The binder covered a mostly helical face of an XRE family transcriptional regulator from Pseudomonas, where a patch of methionine, valine and alanine side chains lay beside an arginine-rich loop.

Target sequence: MEESTGNVYQDLGVGDAYEMQTKAEAVMKLAALMETAQMSGIEAAEKLEISLEKLEGMLRVRFRDIPSATISKYLNQISVKEA

Starting minibinder, 94 residues: DLERLAEKINEQFEELQEIAEGGDYDEEAADRLEKILADAQRKLVVAKEKIKTASDSTAYKAYKKILKKAQRLILYIMALLFIVAEALEAAKKQ

This is the structural model for those sequences.
Amino acid sequence: MEESTGNVYQDLGVGDAYEMQTKAEAVMKLAALMETAQMSGIEAAEKLEISLEKLEGMLRVRFRDIPSATISKYLNQISVKEA
Amino acid sequence: DLERLAEKINEQFEELQEIAEGGDYDEEAADRLEKILADAQRKLVVAKEKIKTASDSTAYKAYKKILKKAQRLILYIMALLFIVAEALEAAKKQ
Repeated sequence: MEESTGNVYQDLGVGDAYEMQTKAEAVMKLAALMETAQMSGIEAAEKLEISLEKLEGMLRVRFRDIPSATISKYLNQISVKEA
Repeated sequence: DLERLAEKINEQFEELQEIAEGGDYDEEAADRLEKILADAQRKLVVAKEKIKTASDSTAYKAYKKILKKAQRLILYIMALLFIVAEALEAAKKQ
């Protein structure tokens, strides 16, 4: 019997579990890049051209209404480094 | 060093299990989860840095294992935090 570790959102009955998992993975990577670069939330929000409130919400898993493609775009923007 | 990082991650899994089993999905639970998430993210970064500076394949493999465990921990924390936040929103729905 397979254990239930493939998608925690699915195991917990969350709608759109695959997309929620994808978003979570992207946000985890975004947070890791910020930590590695010692980038503040203000600096990251400025680089991504979003409000600090929106960035902080994403980091607190408040991204149900944010498309996964948008979060992936943010991850790419932060990875390219500032000019 | 390796042992301490792995031990800390295991402790965080235990704390996460305690919150999940407690059943009180309130602002206190959300605050605890946010703190655990931040700490787990720092440990993820430490593991990534150790991989980059690993001097041999034994150290490299050990830190990759820790990295994967930290990633699983973070994803689980995020999922539980999502559920707790949803429960808090539902409680305010009136």

The binder's third helix ran across the target's Met28, Ala24 and Tyr9 to the loop carrying Arg60, Val61, Arg62 and Arg64, with its second helix alongside. All structures and binding outcomes here came from computational prediction, and none was measured.

## Variant 1

With Lys69 to Arg in place, the binder was predicted to match the starting design. Neither side chain made steady contact with the target from this third-helix position, and the charge stayed the same. The swap was not kept.

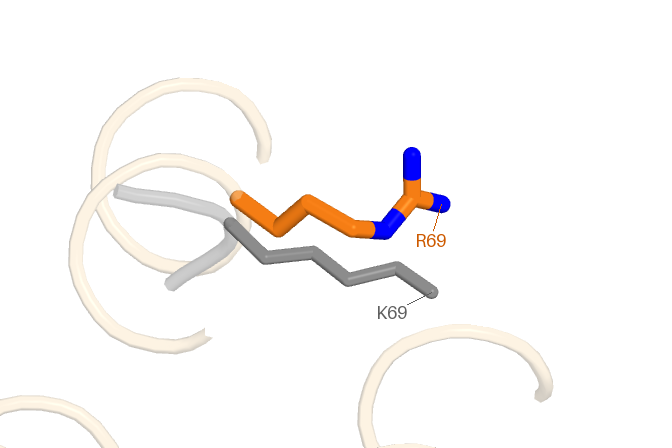
Lys69 to Arg, with the old side chain gray and the new one orange; target residues, blue in the close-ups, were too distant to draw here. Throughout, dashed lines are the polar contacts of just the one model drawn; the text counts only contacts that most of the models share.

## Variant 2

With the starting design as the baseline, Lys48 to Arg, Leu75 to Val and Glu89 to Ser sharply lowered predicted affinity. Leu75 had rested against the target's Ala24, Glu25 and Met28, Glu89 had formed a salt bridge with its Arg62, and Lys48 had only grazed its Ala32. No reliable bound arrangement emerged. Shorter hydrophobic reach and a lost charge pair were plausible causes, though I could not separate them.

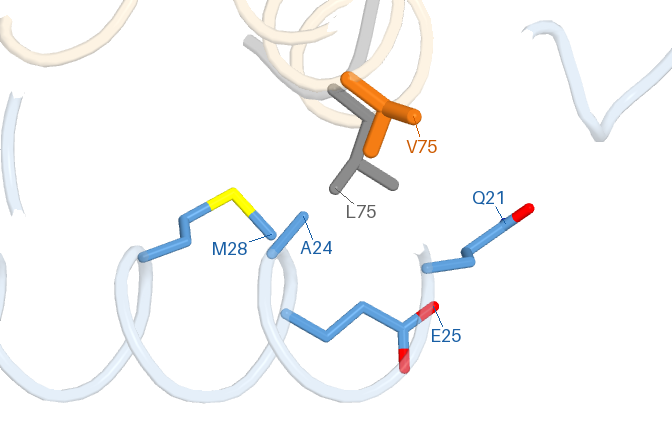
Leu75 to Val, with the target's Gln21, Ala24, Glu25 and Met28.

## Variant 3

This variant carried Arg72 to Asp, Ile74 to Tyr and Ile83 to Val, and modelled binding was preserved. Position 72 lost its contact with the target's Thr5, but Tyr74 still met the target's Met28 and Val83 its Leu12. The binder's Gln41 moved its hydrogen bond from the backbone of target Met28 to that of Ala31. The retained packing apparently sufficed, but nothing was carried forward.

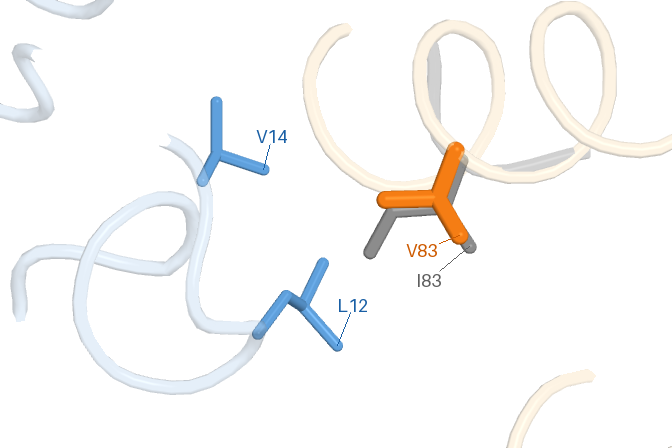
Ile83 to Val, with the target's Leu12 and Val14.

## Variant 4

Ile74 to Thr with Glu86 to Gln rendered the binder less sticky in the prediction than the starting design. Thr74 still touched the target's Met28, though with a smaller, more polar side chain. Neutral Gln86 gave up salt bridges to the target's Arg62 and Arg64, and the binder's Gln41 lost its hydrogen bond. Either swap could have been responsible.

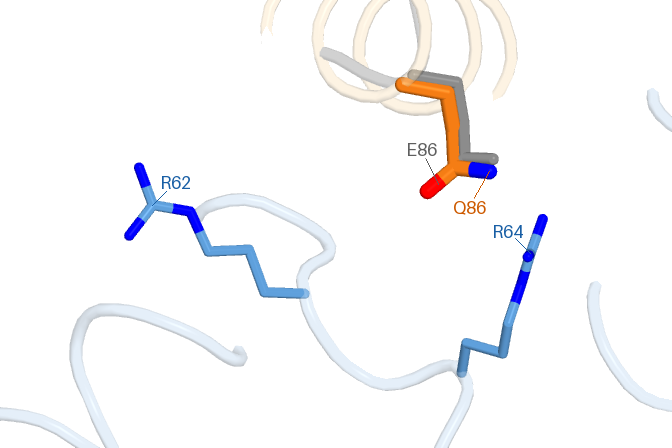
Glu86 to Gln, with the target's Arg62 and Arg64.

## Variant 5

With Ala79 to Asn and Phe82 to Gln in place, the binder was predicted to fall far short of the starting design. Ala79 had sat against the target's Val8 and Tyr9, and Phe82 among its Tyr9, Val14, Met20, Val61 and Arg64. The variant could not be placed with confidence. Putting two neutral polar groups on this largely hydrophobic patch may have cost packing without offering anything in return.

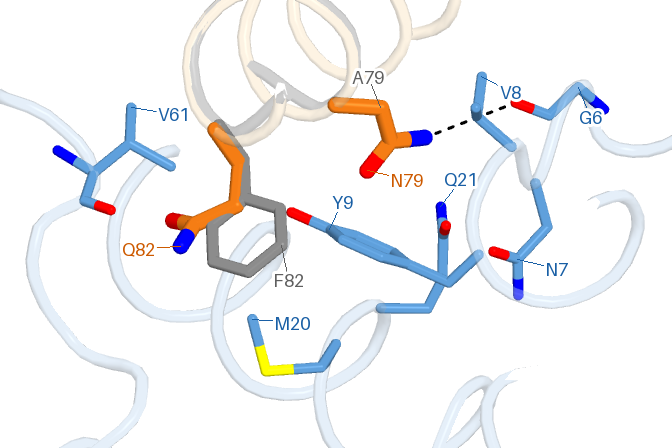
Phe82 to Gln and Ala79 to Asn, with target residues including Val8, Tyr9, Met20 and Val61.

## Variant 6

Relative to the starting design, Leu37 to Pro, Ile74 to Asn and Glu89 to Gln greatly lowered computed affinity. Leu37 had only brushed the target's Leu59, while Ile74 had leaned on its Met28 and Glu89 had paired with its Arg62. There was no trustworthy complex to inspect. Proline could have disrupted the second helix, and the other swaps removed a hydrophobic side chain and a charge, so all three were suspects.

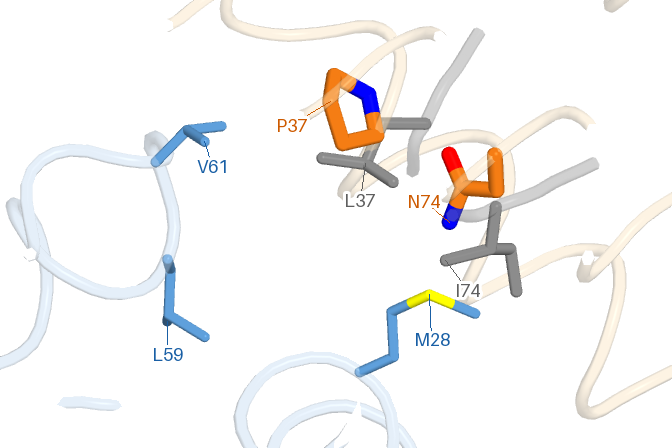
Ile74 to Asn and Leu37 to Pro, with the target's Met28, Leu59 and Val61.

## Variant 7

The swaps were Ala79 to Val, Phe82 to Ile and Glu86 to Asp, and predicted binding was greatly diminished. Val79 added a contact with the target's Leu12, but Ile82 no longer reached its Val14 or Arg64, and the shorter Asp86 bridged to its Arg64 alone. The binder's Met78, Leu81 and Ala85 also lost contacts with the target loop. A looser fit along that loop seemed a likely explanation, and the starting design remained the best so far.

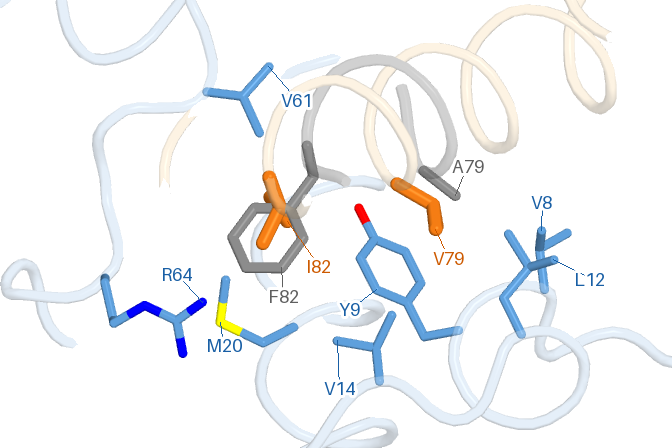
Phe82 to Ile and Ala79 to Val, with target residues including Tyr9, Leu12, Val14, Met20 and Arg64.

## Variant 8

Glu34 to Thr, Met78 to Glu and Glu86 to Gln made the modelled binder far less sticky than the starting design. Glu34, on the second helix, had paired with the target's Arg60, and Glu86 with its Arg62 and Arg64. Met78 had nestled among the target's Ala24, Val27, Val61 and Phe63. No dependable pose resulted. Burying a carboxylate in that hydrophobic pocket would probably be costly, although the lost charge pairs could also have mattered.

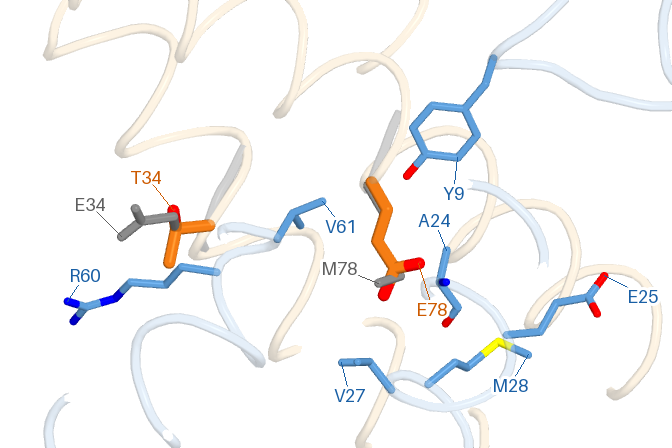
Met78 to Glu and Glu34 to Thr, with the variant laid onto the earlier design's pose beside target residues including Ala24, Val27, Arg60 and Val61.

## Variant 9

With Lys69 to Arg, Phe82 to Glu and Ala91 to Lys in place, the binder was predicted to outbind the starting design. Glu82 surrendered much of the ring's packing, but still touched the target's Met20 and formed salt bridges with its Arg62 and Arg64. Positions 69 and 91 made no steady contact before or after.

Position 82 lay where the hydrophobic patch met the arginines, so an acid could plausibly gain there what glutamine or isoleucine could not. That remained an inference, since none of those swaps was tried alone. All three new swaps were carried forward.

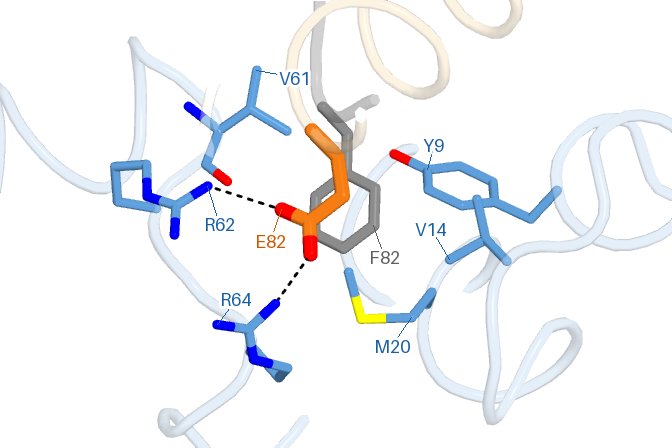
Phe82 to Glu, with the target's Tyr9, Val14, Met20, Val61, Arg62 and Arg64.

## Variant 10

With variant 9 as the baseline, Leu81 to Thr and Glu86 to Gln raised predicted affinity. Thr81 kept the contact with the target's Val61, while Gln86 lost the salt bridge to its Arg64. The binder's Glu89 took up that arginine, and Glu82 let go of target Arg62. Binder Met78 traded the target's Phe63 for its Met28.

Gln86 had appeared in two poorer variants, but with Glu82 now a helical turn away, an acid at 86 may have become dispensable. The contacts did not clearly explain the gain. Both swaps were kept.

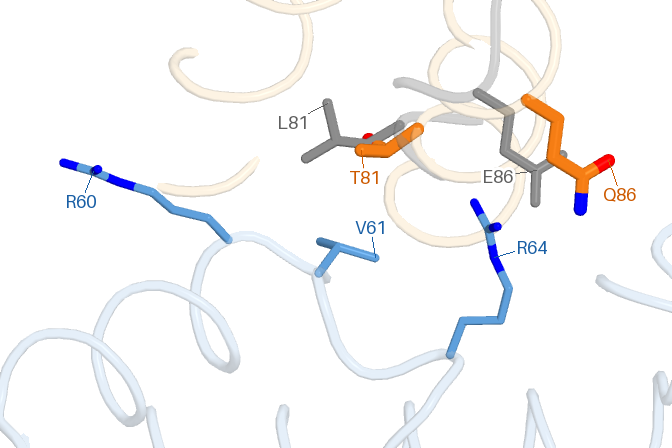
Leu81 to Thr and Glu86 to Gln, with the target's Arg60, Val61 and Arg64.

## Variant 11

The only swap was Ala85 to Tyr, and computed binding was enhanced over variant 10. Ala85 had by then lost steady contact with the target. Tyrosine reached the target loop, lying against Val61 and Arg62 and hydrogen bonding to the backbone of Arg60, while binder Met78 regained target Phe63. A broad ring tipped with a hydroxyl seemed well suited to a loop offering both packing surface and exposed backbone. This became the best design so far.

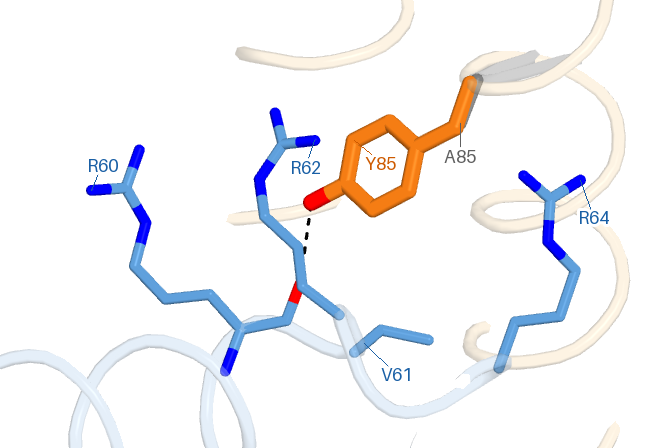
Ala85 to Tyr, with the target's Arg60, Val61, Arg62 and Arg64.

## Variant 12

Gly22 to Asp left the binder no more or less sticky in the prediction than the best design so far. This first-helix position had no lasting target contact with either residue, and the swap was dropped.

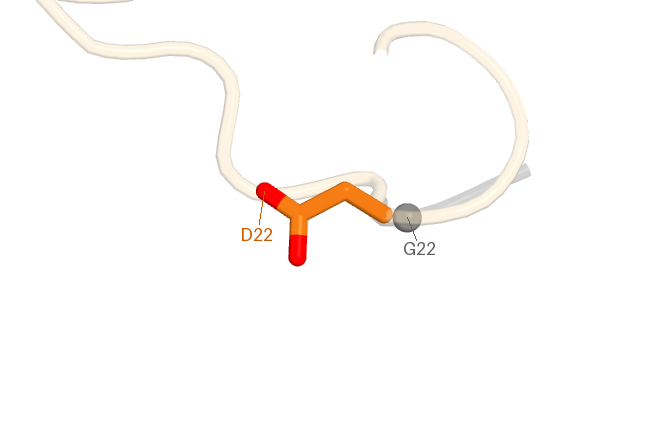
Gly22 to Asp, with no target residue near enough to draw.

## Variant 13

With Gln41 to Ile, Val45 to Ala and Arg72 to His in place, the binder was expected to bind about as well as the best design so far. Ile41 replaced a backbone hydrogen bond to the target's Met28 with packing, Ala45 lost the target's Ala32, and His72 only skimmed its Val8. Meanwhile the binder's Arg42 and Leu44 picked up target Glu35 and Ala32, respectively. Gains and losses may have cancelled, and none of the swaps was kept.

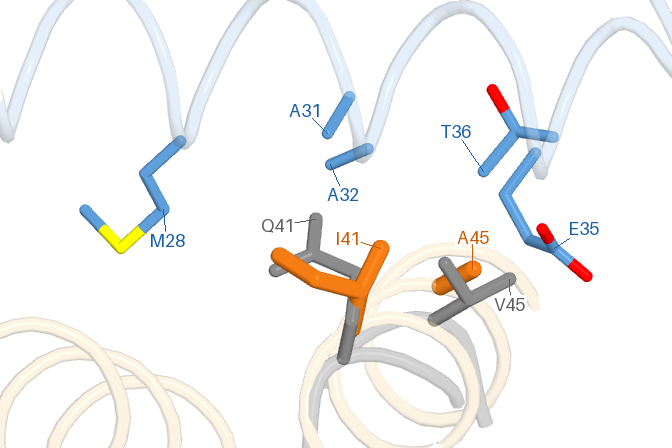
Gln41 to Ile and Val45 to Ala, with the target's Met28, Ala31, Ala32, Glu35 and Thr36.

## Variant 14

Against the best design so far, Ile74 to Thr alone lowered modelled affinity. Threonine still touched the target's Met28, which lost contact with binder Met78 and gained it with binder Leu75. Since tyrosine had been tolerated here, the target's methionine probably favored a large nonpolar surface more than isoleucine specifically. This also suggested that Thr74 had contributed to the decline in variant 4.

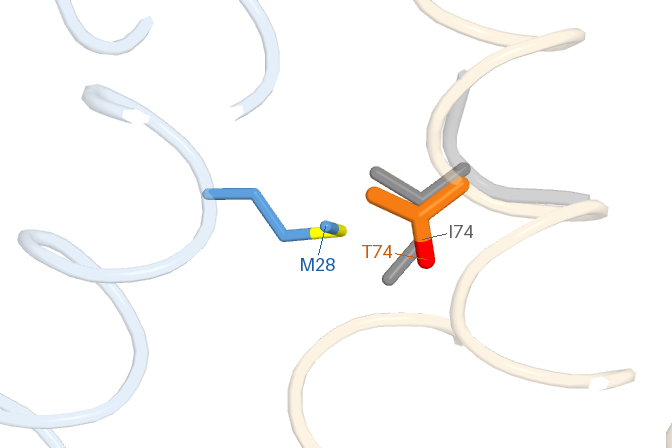
Ile74 to Thr, with the target's Met28.

## Variant 15

This variant combined Arg42 to Lys with Ile74 to Thr, and predicted binding was diminished relative to the best design so far. Either residue at 42 only grazed the target's Glu35. Thr74 again touched target Met28 while binder Met78 lost it, so threonine was the likelier cause. Neither swap was retained.

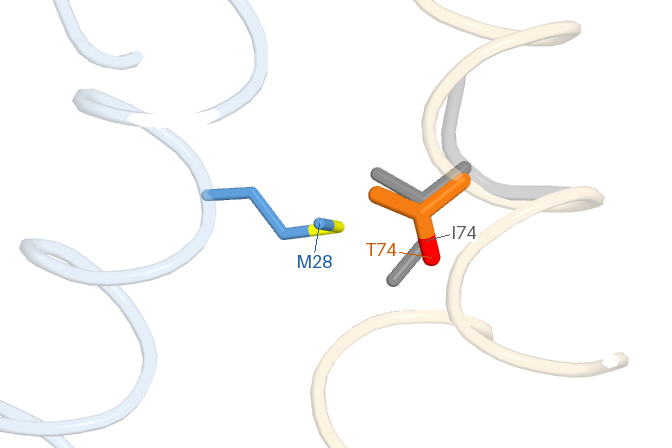
Ile74 to Thr in this variant, beside the target's Met28.

## Variant 16

Glu34 to Arg, Arg72 to Lys and Tyr76 to Asp rendered the modelled binder much less sticky than the best design so far. Arg34 put a positive charge beside the target's Arg60, where there had been a salt bridge. Arg72 and Tyr76 had both covered the target's Val8, with Tyr76 also reaching its Leu12, and neither replacement held a steady contact. Repulsion at one edge and lost packing at the other probably combined, though neither was isolated.

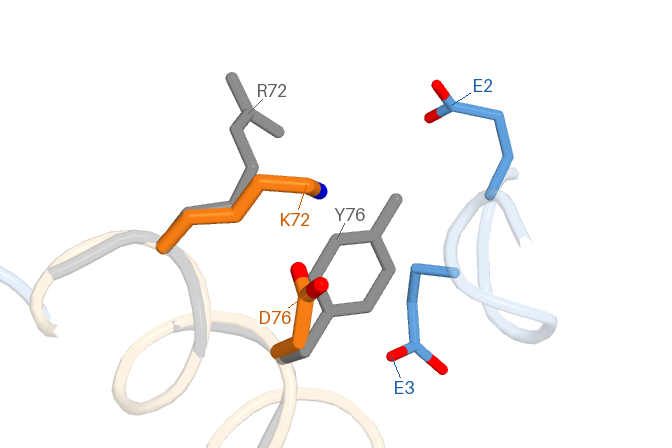
Arg72 to Lys and Tyr76 to Asp, with the old binder laid onto the new pose and the target's Glu2 and Glu3 drawn.

## Variant 17

With Gln17 to Lys and Thr58 to Val in place, the binder was predicted to match the best design so far. These positions, on the first and third helices, had no steady target contact before or after, and the swaps were set aside.

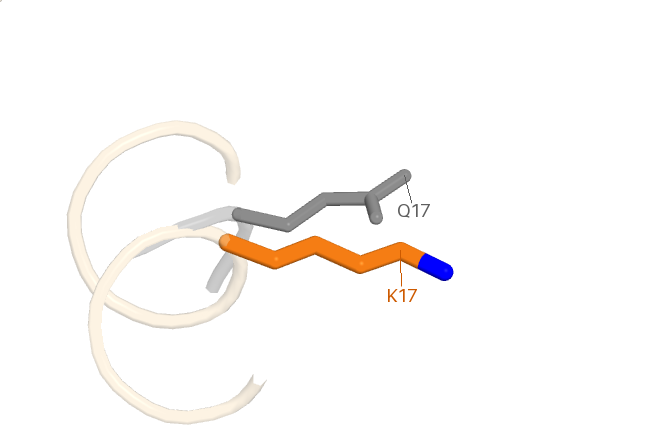
Gln17 to Lys, with no target residue close enough to show.

## What the predictions favored

The best design overall was variant 11, predicted to bind far better than the start. It carried Lys69 to Arg, Leu81 to Thr, Phe82 to Glu, Ala85 to Tyr, Glu86 to Gln and Ala91 to Lys.

Final sequence: DLERLAEKINEQFEELQEIAEGGDYDEEAADRLEKILADAQRKLVVAKEKIKTASDSTAYKAYKKILKRAQRLILYIMALTEIVYQALEAKKKQ

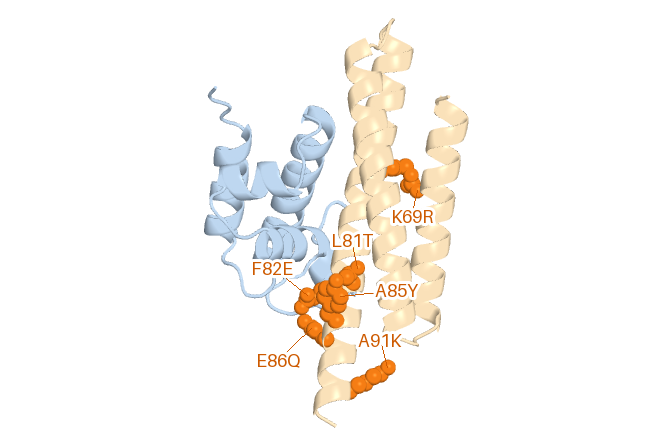
The whole final complex, with the target pale blue, the binder pale orange and the side chains that differ from the start as orange spheres.

The predictions favored a hydrophobic center on the binder's third helix. That meant a bulky residue at 74 against target Met28, Leu75 over target Ala24, and Met78 in the pocket around target Val27 and Phe63. The binder's Tyr76, Ala79 and Ile83 covered the target's Val8, Tyr9 and Leu12. Among these positions, only 74 was tested alone.

Facing the target's arginine loop, the favored arrangement placed Glu34 by target Arg60, and Glu82 and Glu89 by target Arg64. With those present, neutral Gln86 and the smaller Thr81 fitted well. Tyrosine at 85, supplying both packing and a backbone hydrogen bond, was the clearest single gain. Binder positions 41, 45 and 72 appeared more forgiving, and swaps confined to positions off the interface changed little.

The predictions argued most directly against a small polar residue at 74. On the less certain evidence of combined swaps, they also disfavored a positive charge at 34, proline at 37, a shorter side chain at 75, acids at 76 or 78, and enlarging Ala79 while replacing Phe82 with a smaller neutral residue.